# Reading an antibody interface with a Streptomyces PqqD family protein

The starting design is an antibody Fv that sits across helices and strands of its target, a PqqD family protein from Streptomyces. All structures and binding effects described here are inferred by computation, not observed.

Target: MRVLPGRGVTATVLENGELLLSKAGGDTYKFAPHTAALWIALRQHDGDPAEAANALAELWNAECVLIRAELEMWVDELRAAELCRVEG

Starting design: VH: EVQLVESGGGLVQPGGSLRLSCAASGFTFSNYAMHWVRQAPGKGLEWVAYINPYDGSTSYADSVKGRFTISADTSKNTAYLQMNSLRAEDTAVYYCARSMPIPGGDNHKGLLNLLTYWGQGTLVTVSS VL: DIQMTQSPSSLSASVGDRVTITCRASQSISSFLAWYQQKPGKAPKLLIYSASSLKSGVPSRFSGSRSGTDFTLTISSLQPEDFATYYCQQKEDLPLTFGQGTKVEIK

Backbone model:
Amino acid sequence: MRVLPGRGVTATVLENGELLLSKAGGDTYKFAPHTAALWIALRQHDGDPAEAANALAELWNAECVLIRAELEMWVDELRAAELCRVEG
Amino acid sequence: EVQLVESGGGLVQPGGSLRLSCAASGFTFSNYAMHWVRQAPGKGLEWVAYINPYDGSTSYADSVKGRFTISADTSKNTAYLQMNSLRAEDTAVYYCARSMPIPGGDNHKGLLNLLTYWGQGTLVTVSS
Amino acid sequence: DIQMTQSPSSLSASVGDRVTITCRASQSISSFLAWYQQKPGKAPKLLIYSASSLKSGVPSRFSGSRSGTDFTLTISSLQPEDFATYYCQQKEDLPLTFGQGTKVEIK
Repeated sequence: MRVLPGRGVTATVLENGELLLSKAGGDTYKFAPHTAALWIALRQHDGDPAEAANALAELWNAECVLIRAELEMWVDELRAAELCRVEG
Repeated sequence: EVQLVESGGGLVQPGGSLRLSCAASGFTFSNYAMHWVRQAPGKGLEWVAYINPYDGSTSYADSVKGRFTISADTSKNTAYLQMNSLRAEDTAVYYCARSMPIPGGDNHKGLLNLLTYWGQGTLVTVSS
Repeated sequence: DIQMTQSPSSLSASVGDRVTITCRASQSISSFLAWYQQKPGKAPKLLIYSASSLKSGVPSRFSGSRSGTDFTLTISSLQPEDFATYYCQQKEDLPLTFGQGTKVEIK
């Protein structure tokens, strides 16, 4: 399973740690730094939610099961808004 | 384990005041938004208030504006609902619930307004 | 405010029946709709988000769908533990608003 940016979606991480996801010719979505970290971890781990969640759990000293559940729900919401796509 | 525990409910006279607390554990409190949702006996669910501890923004249902104040103390991992000028129609079980934070402004609310974890509720009875 | 019109208000069904509950939004909410189950004396429990995404641990007999502003929760084969009240909730905009609920009773 591999989470990728949606077709025509541009991702920008701002200096303040916020994430912008912009659809071509469409809406721009802004996310707080905690949520941006979910996106960054996915990019750093080839879109693998399990590996991204493990890395975030270690970084935040948190339970991986909870981080994984949060990440998967967020990915599902991004996919419903056509901000990401899933392969594999 | 994510846990939300409400307290502070009870019997109060009309015009009185009450403060509810929602103690949170199992997550980094300041990274999430907190909501209050109420349910009158035998009735449906009604959203009441929201606070985003990331930027301090709040929002209220019209039925409670000017009377209720939501706040948060990040050092205590606790959200509060100060209820003033209580009316009989405020009688309800009050739930706190967690969502991901929504940055200030109007856009993208739909993406992050998911109430994934709920507390057990605390009963407020407003009666003469 | 976005109004959610949920139907029916209540229903009775037998174990094994297919049950369908509908919600209609007063305006477009895209796919930003959640379904909750609430048992007596308990807090609501999230079943479905983004109109059709099943929360982890929820049985696969539950499903959700969208057609424009009409949303449907389906229980493909009703079980005794599905006795509960079900609520839809739009999450497109504040104030968050719920349907009035559907009480499902098992015969």

Numbering runs sequentially along each chain. Binder residues are marked VH or VL, and unmarked residues belong to the target.

CDR-H3 spans strand residues Y29, K30 and F31 and reaches helical T35, E70, M73 and W74. CDR-H1 meets H34 and E70, while VH Y54 hydrogen-bonds to E18. VL faces the helix bearing acidic D76 and E77. Each variant is built on the incumbent, the best design so far, and compared with it.

## 1. VL Y49P

Is VL Y49P an upgrade over the incumbent for binding? No, it is predicted to be a large downgrade. The framework tyrosine lies against M73 and D76 and hydrogen-bonds to D76. Proline, lacking both reach and a hydroxyl, only grazes E77, which probably explains the loss. The bond from VH Y32 to H34 also disappears.

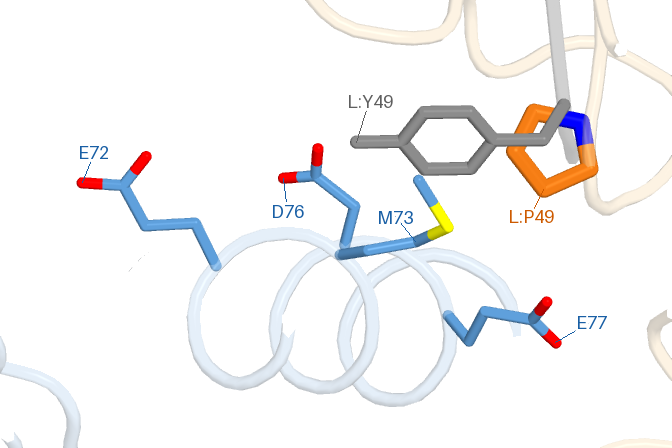
VL Y49P near target M73, D76 and E77, with the old side chain gray, the new one orange and target residues blue. In every panel, a dashed line is a polar contact in that particular model; a bond that most other predictions lack is treated as absent in the text.

## 2. VH P103W

Should VH P103W be considered a downgrade? No, it is essentially a lateral move in predicted binding. This CDR-H3 proline rests on K30 and F31, and tryptophan extends the contact to A32. Meanwhile, VH Y32 loses its bond to H34 and VH M100 leaves T35, perhaps offsetting the added surface.

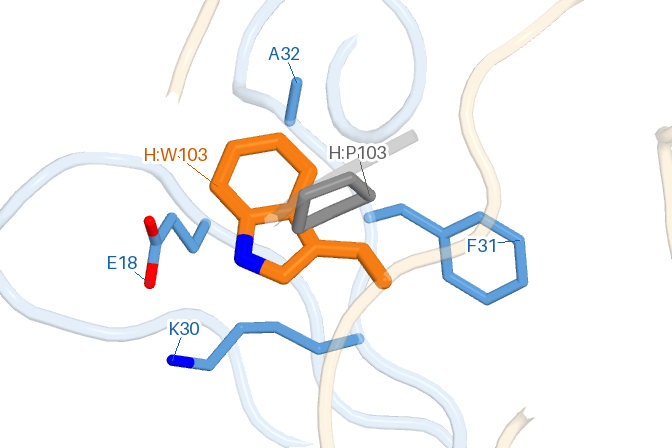
VH P103W beside target E18, K30, F31 and A32.

## 3. VL S50R

Suppose someone swaps in VL S50R: would that be an upgrade? No, a large downgrade is expected. The CDR-L2 serine hydrogen-bonds to E77, whereas arginine lies along D76 and A80 without forming a salt bridge. A small polar side chain seems to suit this spot better, despite the acidic surroundings.

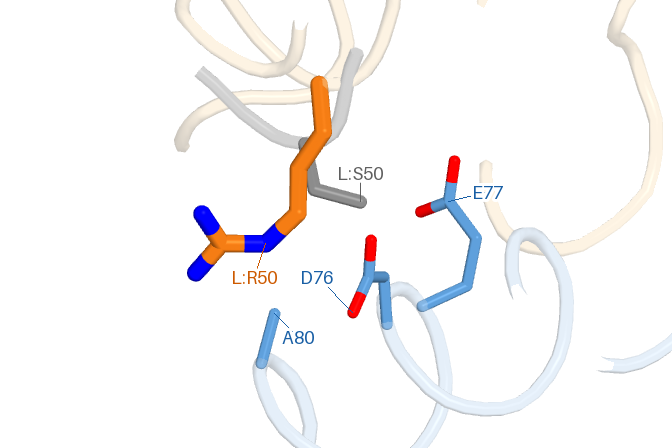
VL S50R with target D76, E77 and A80.

## 4. VH Y32F/VL Y49M

What is the expected binding outcome of VH Y32F/VL Y49M? Binding is likely impaired relative to the incumbent. In CDR-H1, phenylalanine still touches E70 but gives up tyrosine's hydrogen bonds to H34 and E70. Methionine still covers M73 and D76 but drops the bond to D76. The missing hydroxyls may matter, though neither substitution can be blamed alone.

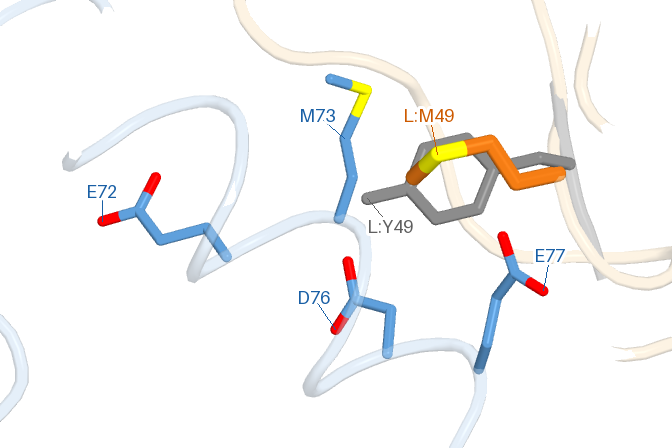
The VL Y49M substitution near target M73, D76 and E77.

## 5. VH P103Y

Is VH P103Y an upgrade for binding? No, the prediction is a sideways move. Tyrosine keeps proline's contact with K30 and trades F31 for E18 and A32, while VH Y32 loses its bond to H34. As with tryptophan, the position appears to accept an aromatic ring without rewarding it.

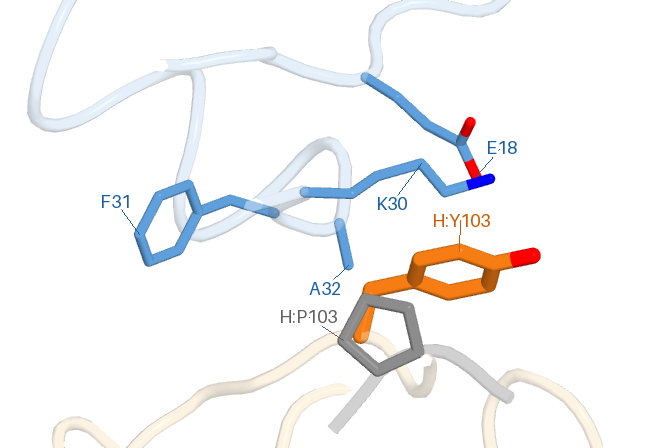
VH P103Y alongside target E18, K30, F31 and A32.

## 6. VL K91H

Should VL K91H count as a downgrade? Yes, a large one is predicted. The CDR-L3 lysine forms a salt bridge with E77. Histidine is shorter and mostly uncharged at neutral pH, so it plausibly cannot take over. The variant has no reliable modelled placement, leaving its contacts unknown.

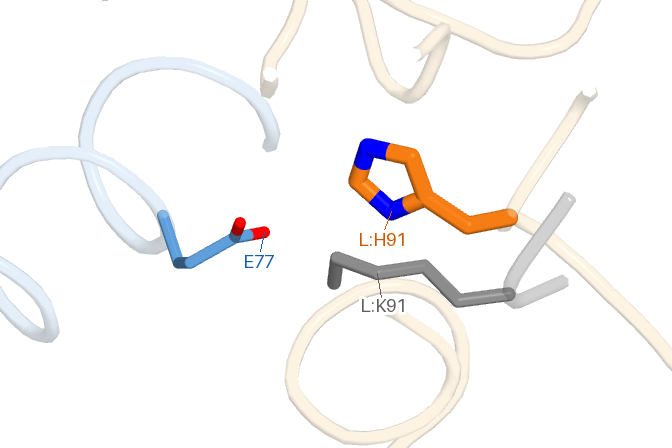
VL K91H and target E77.

## 7. VH L111E

If someone swaps in VH L111E, is that an upgrade? No, it is a large computed downgrade. This CDR-H3 leucine nestles against Y29 and F31, but glutamate merely brushes Y29. The binder shifts, losing the VH Y32 bond to H34 and the VH M100 contact with T35. The aromatic patch probably needs a nonpolar partner.

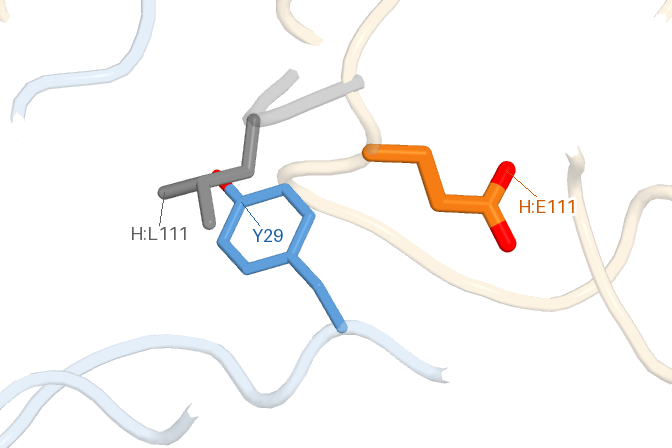
VH L111E near target Y29, with the old binder laid onto the new pose.

## 8. VL K55Y/K91R

How is VL K55Y/K91R expected to affect binding? It is likely impaired relative to the incumbent. In CDR-L2, tyrosine reaches M73 where lysine has no steady contact, and in CDR-L3, arginine preserves the salt bridge to E77. These contacts do not explain the decline, and neither substitution is tested alone.

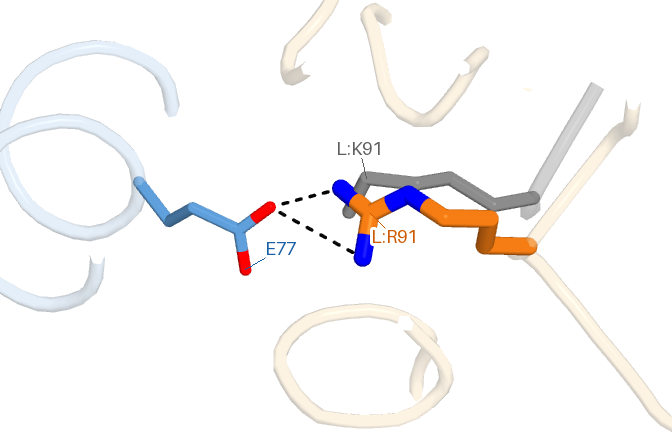
The VL K91R substitution facing target E77.

## 9. VL Y49K

Is VL Y49K an upgrade over the incumbent? No, it is a large predicted downgrade, and the complex cannot be modelled with confidence. Lysine might complement D76 in charge, but it lacks the ring that covers M73 and the hydroxyl that bonds to D76. Every variant replacing this tyrosine fares worse, suggesting that its shape and chemistry fit the helix.

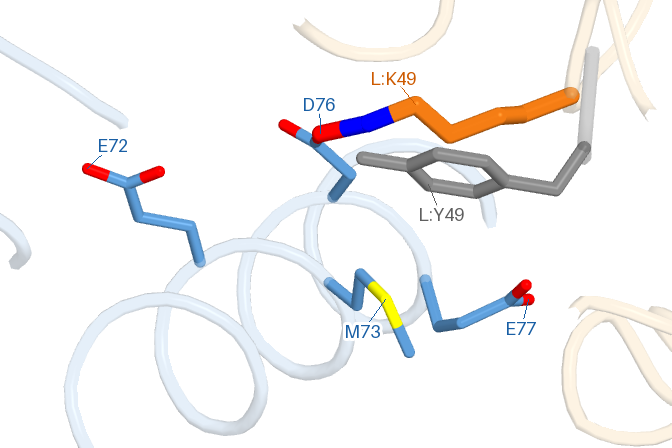
VL Y49K near target M73, D76 and E77.

## 10. VL S53E

Should VL S53E be regarded as a downgrade? No, it is computed to be essentially a lateral move. The CDR-L2 serine hardly reaches D76. Glutamate makes fuller contact but brings two negative charges together, and these effects may cancel. VH Y32 also loses its bond to H34, and VH P103 leaves K30.

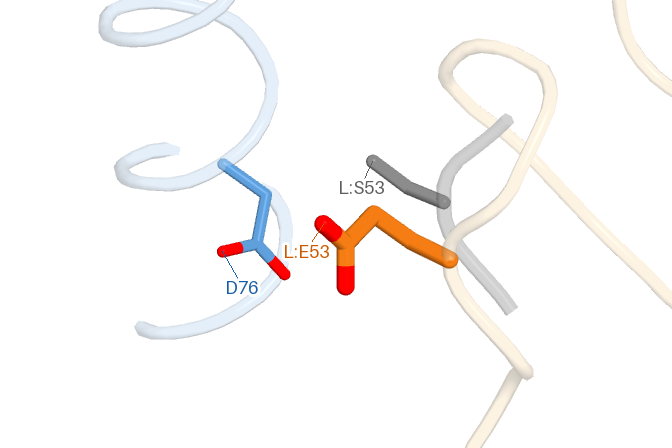
VL S53E beside target D76.

## 11. VH P101Y/L112T

Suppose someone introduces VH P101Y/L112T: would that be an upgrade? Yes, an upgrade is predicted, and this variant becomes the incumbent. Within CDR-H3, proline's contact with A32 gives way to tyrosine against W74, while threonine lacks leucine's steady contact with F31. VH R98 gains a salt bridge to E70, although VH M100 leaves T35 and VH T116 leaves M73. The aromatic pairing and new bridge may drive the gain, but credit belongs to both substitutions together.

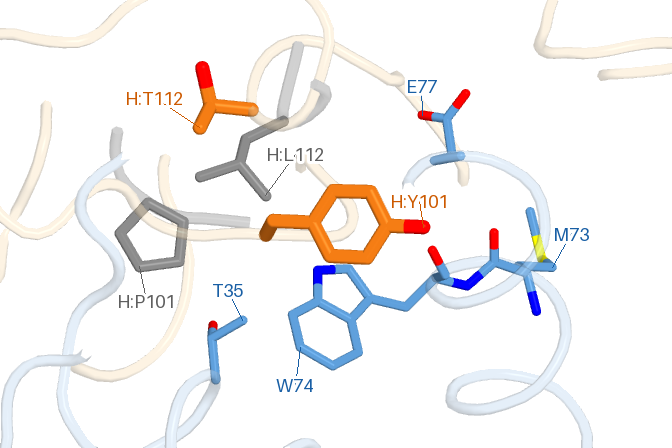
VH P101Y/L112T with target T35, M73, W74 and E77, the old binder laid onto the new pose.

## 12. VL S50K

What binding outcome is expected for VL S50K? It is likely much impaired relative to the incumbent. Lysine replaces the serine that bonds to E77, and no dependable pose emerges. Together with the arginine variant, this suggests that long, positively charged side chains fit poorly here.

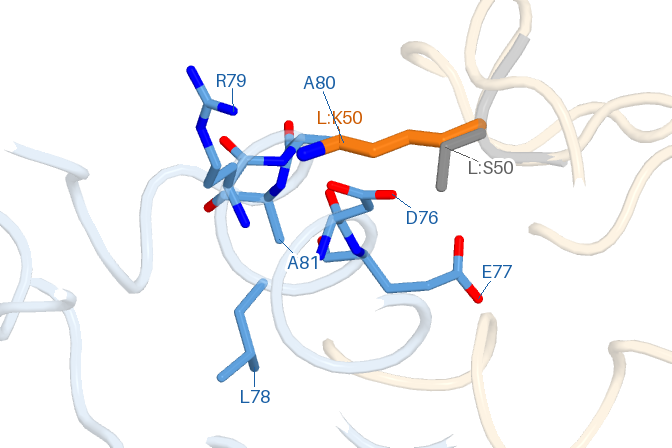
VL S50K near target D76, E77 and A80, with the variant laid onto the earlier design's pose.

## 13. VH G105Y

Is VH G105Y an upgrade for binding? No, it is a predicted downgrade. The CDR-H3 glycine skims K30, and tyrosine finds no steady partner, although VH I102 gains contact with A32. The contacts offer little explanation, but the loop may need glycine's backbone freedom.

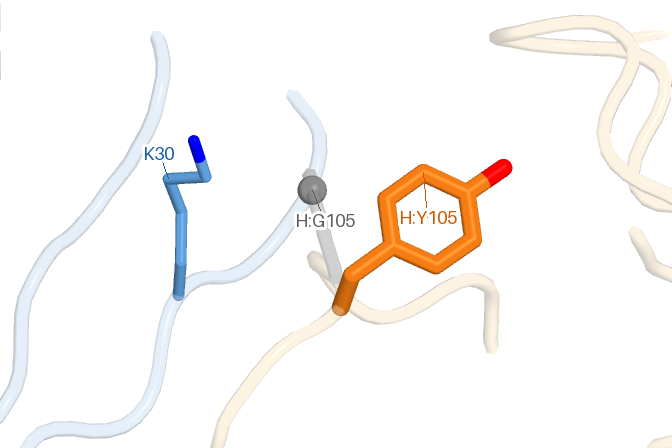
VH G105Y near target K30.

## 14. VH Y32D

Should VH Y32D be considered a downgrade? No, it is a predicted upgrade and becomes the incumbent. Tyrosine's hydrogen bond to E70 is exchanged for one from aspartate to H34, while VH N31 loses its own bond to H34. VH Y101 now bonds to the backbone of E70, VH V2 meets L66, and VH I102 meets A32. Aspartate is a natural partner for histidine, and its smaller size may let neighboring residues settle closer.

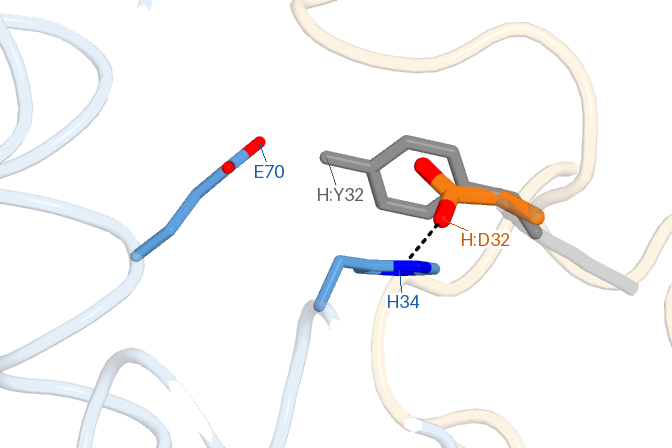
VH Y32D with target H34 and E70.

## 15. VH A33P

Suppose someone swaps in VH A33P: would that be an upgrade? Yes, the prediction is an upgrade, making this the incumbent. Neither alanine nor proline at this CDR-H1 position steadily touches the target, so contacts do not explain the gain. Proline may hold the loop in a useful shape.

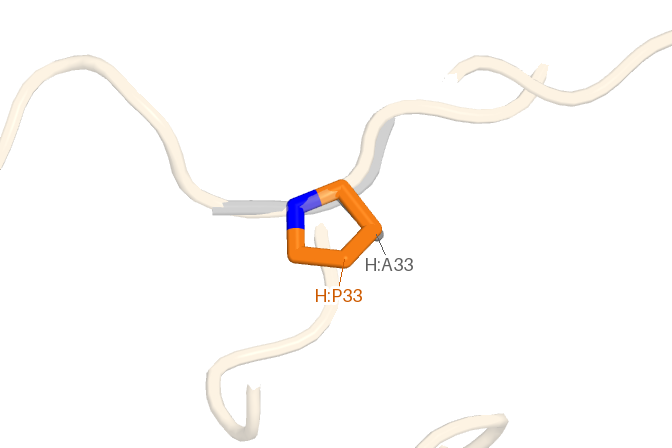
VH A33P, with no target residue close enough to be drawn.

## The resulting design

The best design carries VH Y32D/A33P/P101Y/L112T with VL unchanged. It is predicted to bind far better than the start, and its interface is modelled with confidence.

Final design: VH: EVQLVESGGGLVQPGGSLRLSCAASGFTFSNDPMHWVRQAPGKGLEWVAYINPYDGSTSYADSVKGRFTISADTSKNTAYLQMNSLRAEDTAVYYCARSMYIPGGDNHKGLTNLLTYWGQGTLVTVSS VL: DIQMTQSPSSLSASVGDRVTITCRASQSISSFLAWYQQKPGKAPKLLIYSASSLKSGVPSRFSGSRSGTDFTLTISSLQPEDFATYYCQQKEDLPLTFGQGTKVEIK

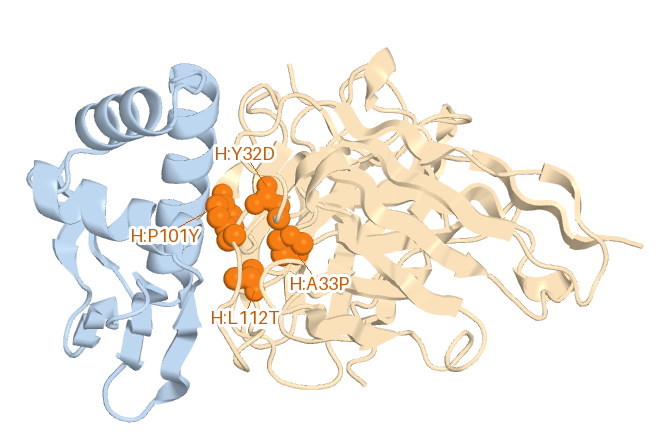
The whole final complex, with the target pale blue, the binder pale orange and side chains that differ from the start as orange spheres.

In this model, VH T28 and VH F29 reach W60, and VH T112 and VH T116 touch F31 and M73 respectively. The VH D32 bond to H34 and the VH R98 bridge to E70 no longer appear, so neither seems essential.

## What this target wants

Along the acidic helix, the predictions favor aromatic, hydrogen-bonding VL Y49 against M73 and D76, small polar VL S50, and positively charged VL K91 opposite E77.

In CDR-H3, they favor nonpolar VH L111 against Y29, F31, E77 and L78, and aromatic VH Y101, tested only alongside VH T112, against L38 and W74. Backbone hydrogen bonds from VH I102 to A32 and VH G104 to K30 complete the loop's modelled fit. In CDR-H1, aspartate at VH 32 and proline at VH 33 are preferred, possibly for their effects on loop shape.

The predictions argue against replacing VL Y49, long basic side chains at VL 50, histidine at VL 91, glutamate at VH 111 and tyrosine at VH 105. Aromatic rings at VH 103 and glutamate at VL 53 are tolerated but bring no expected gain.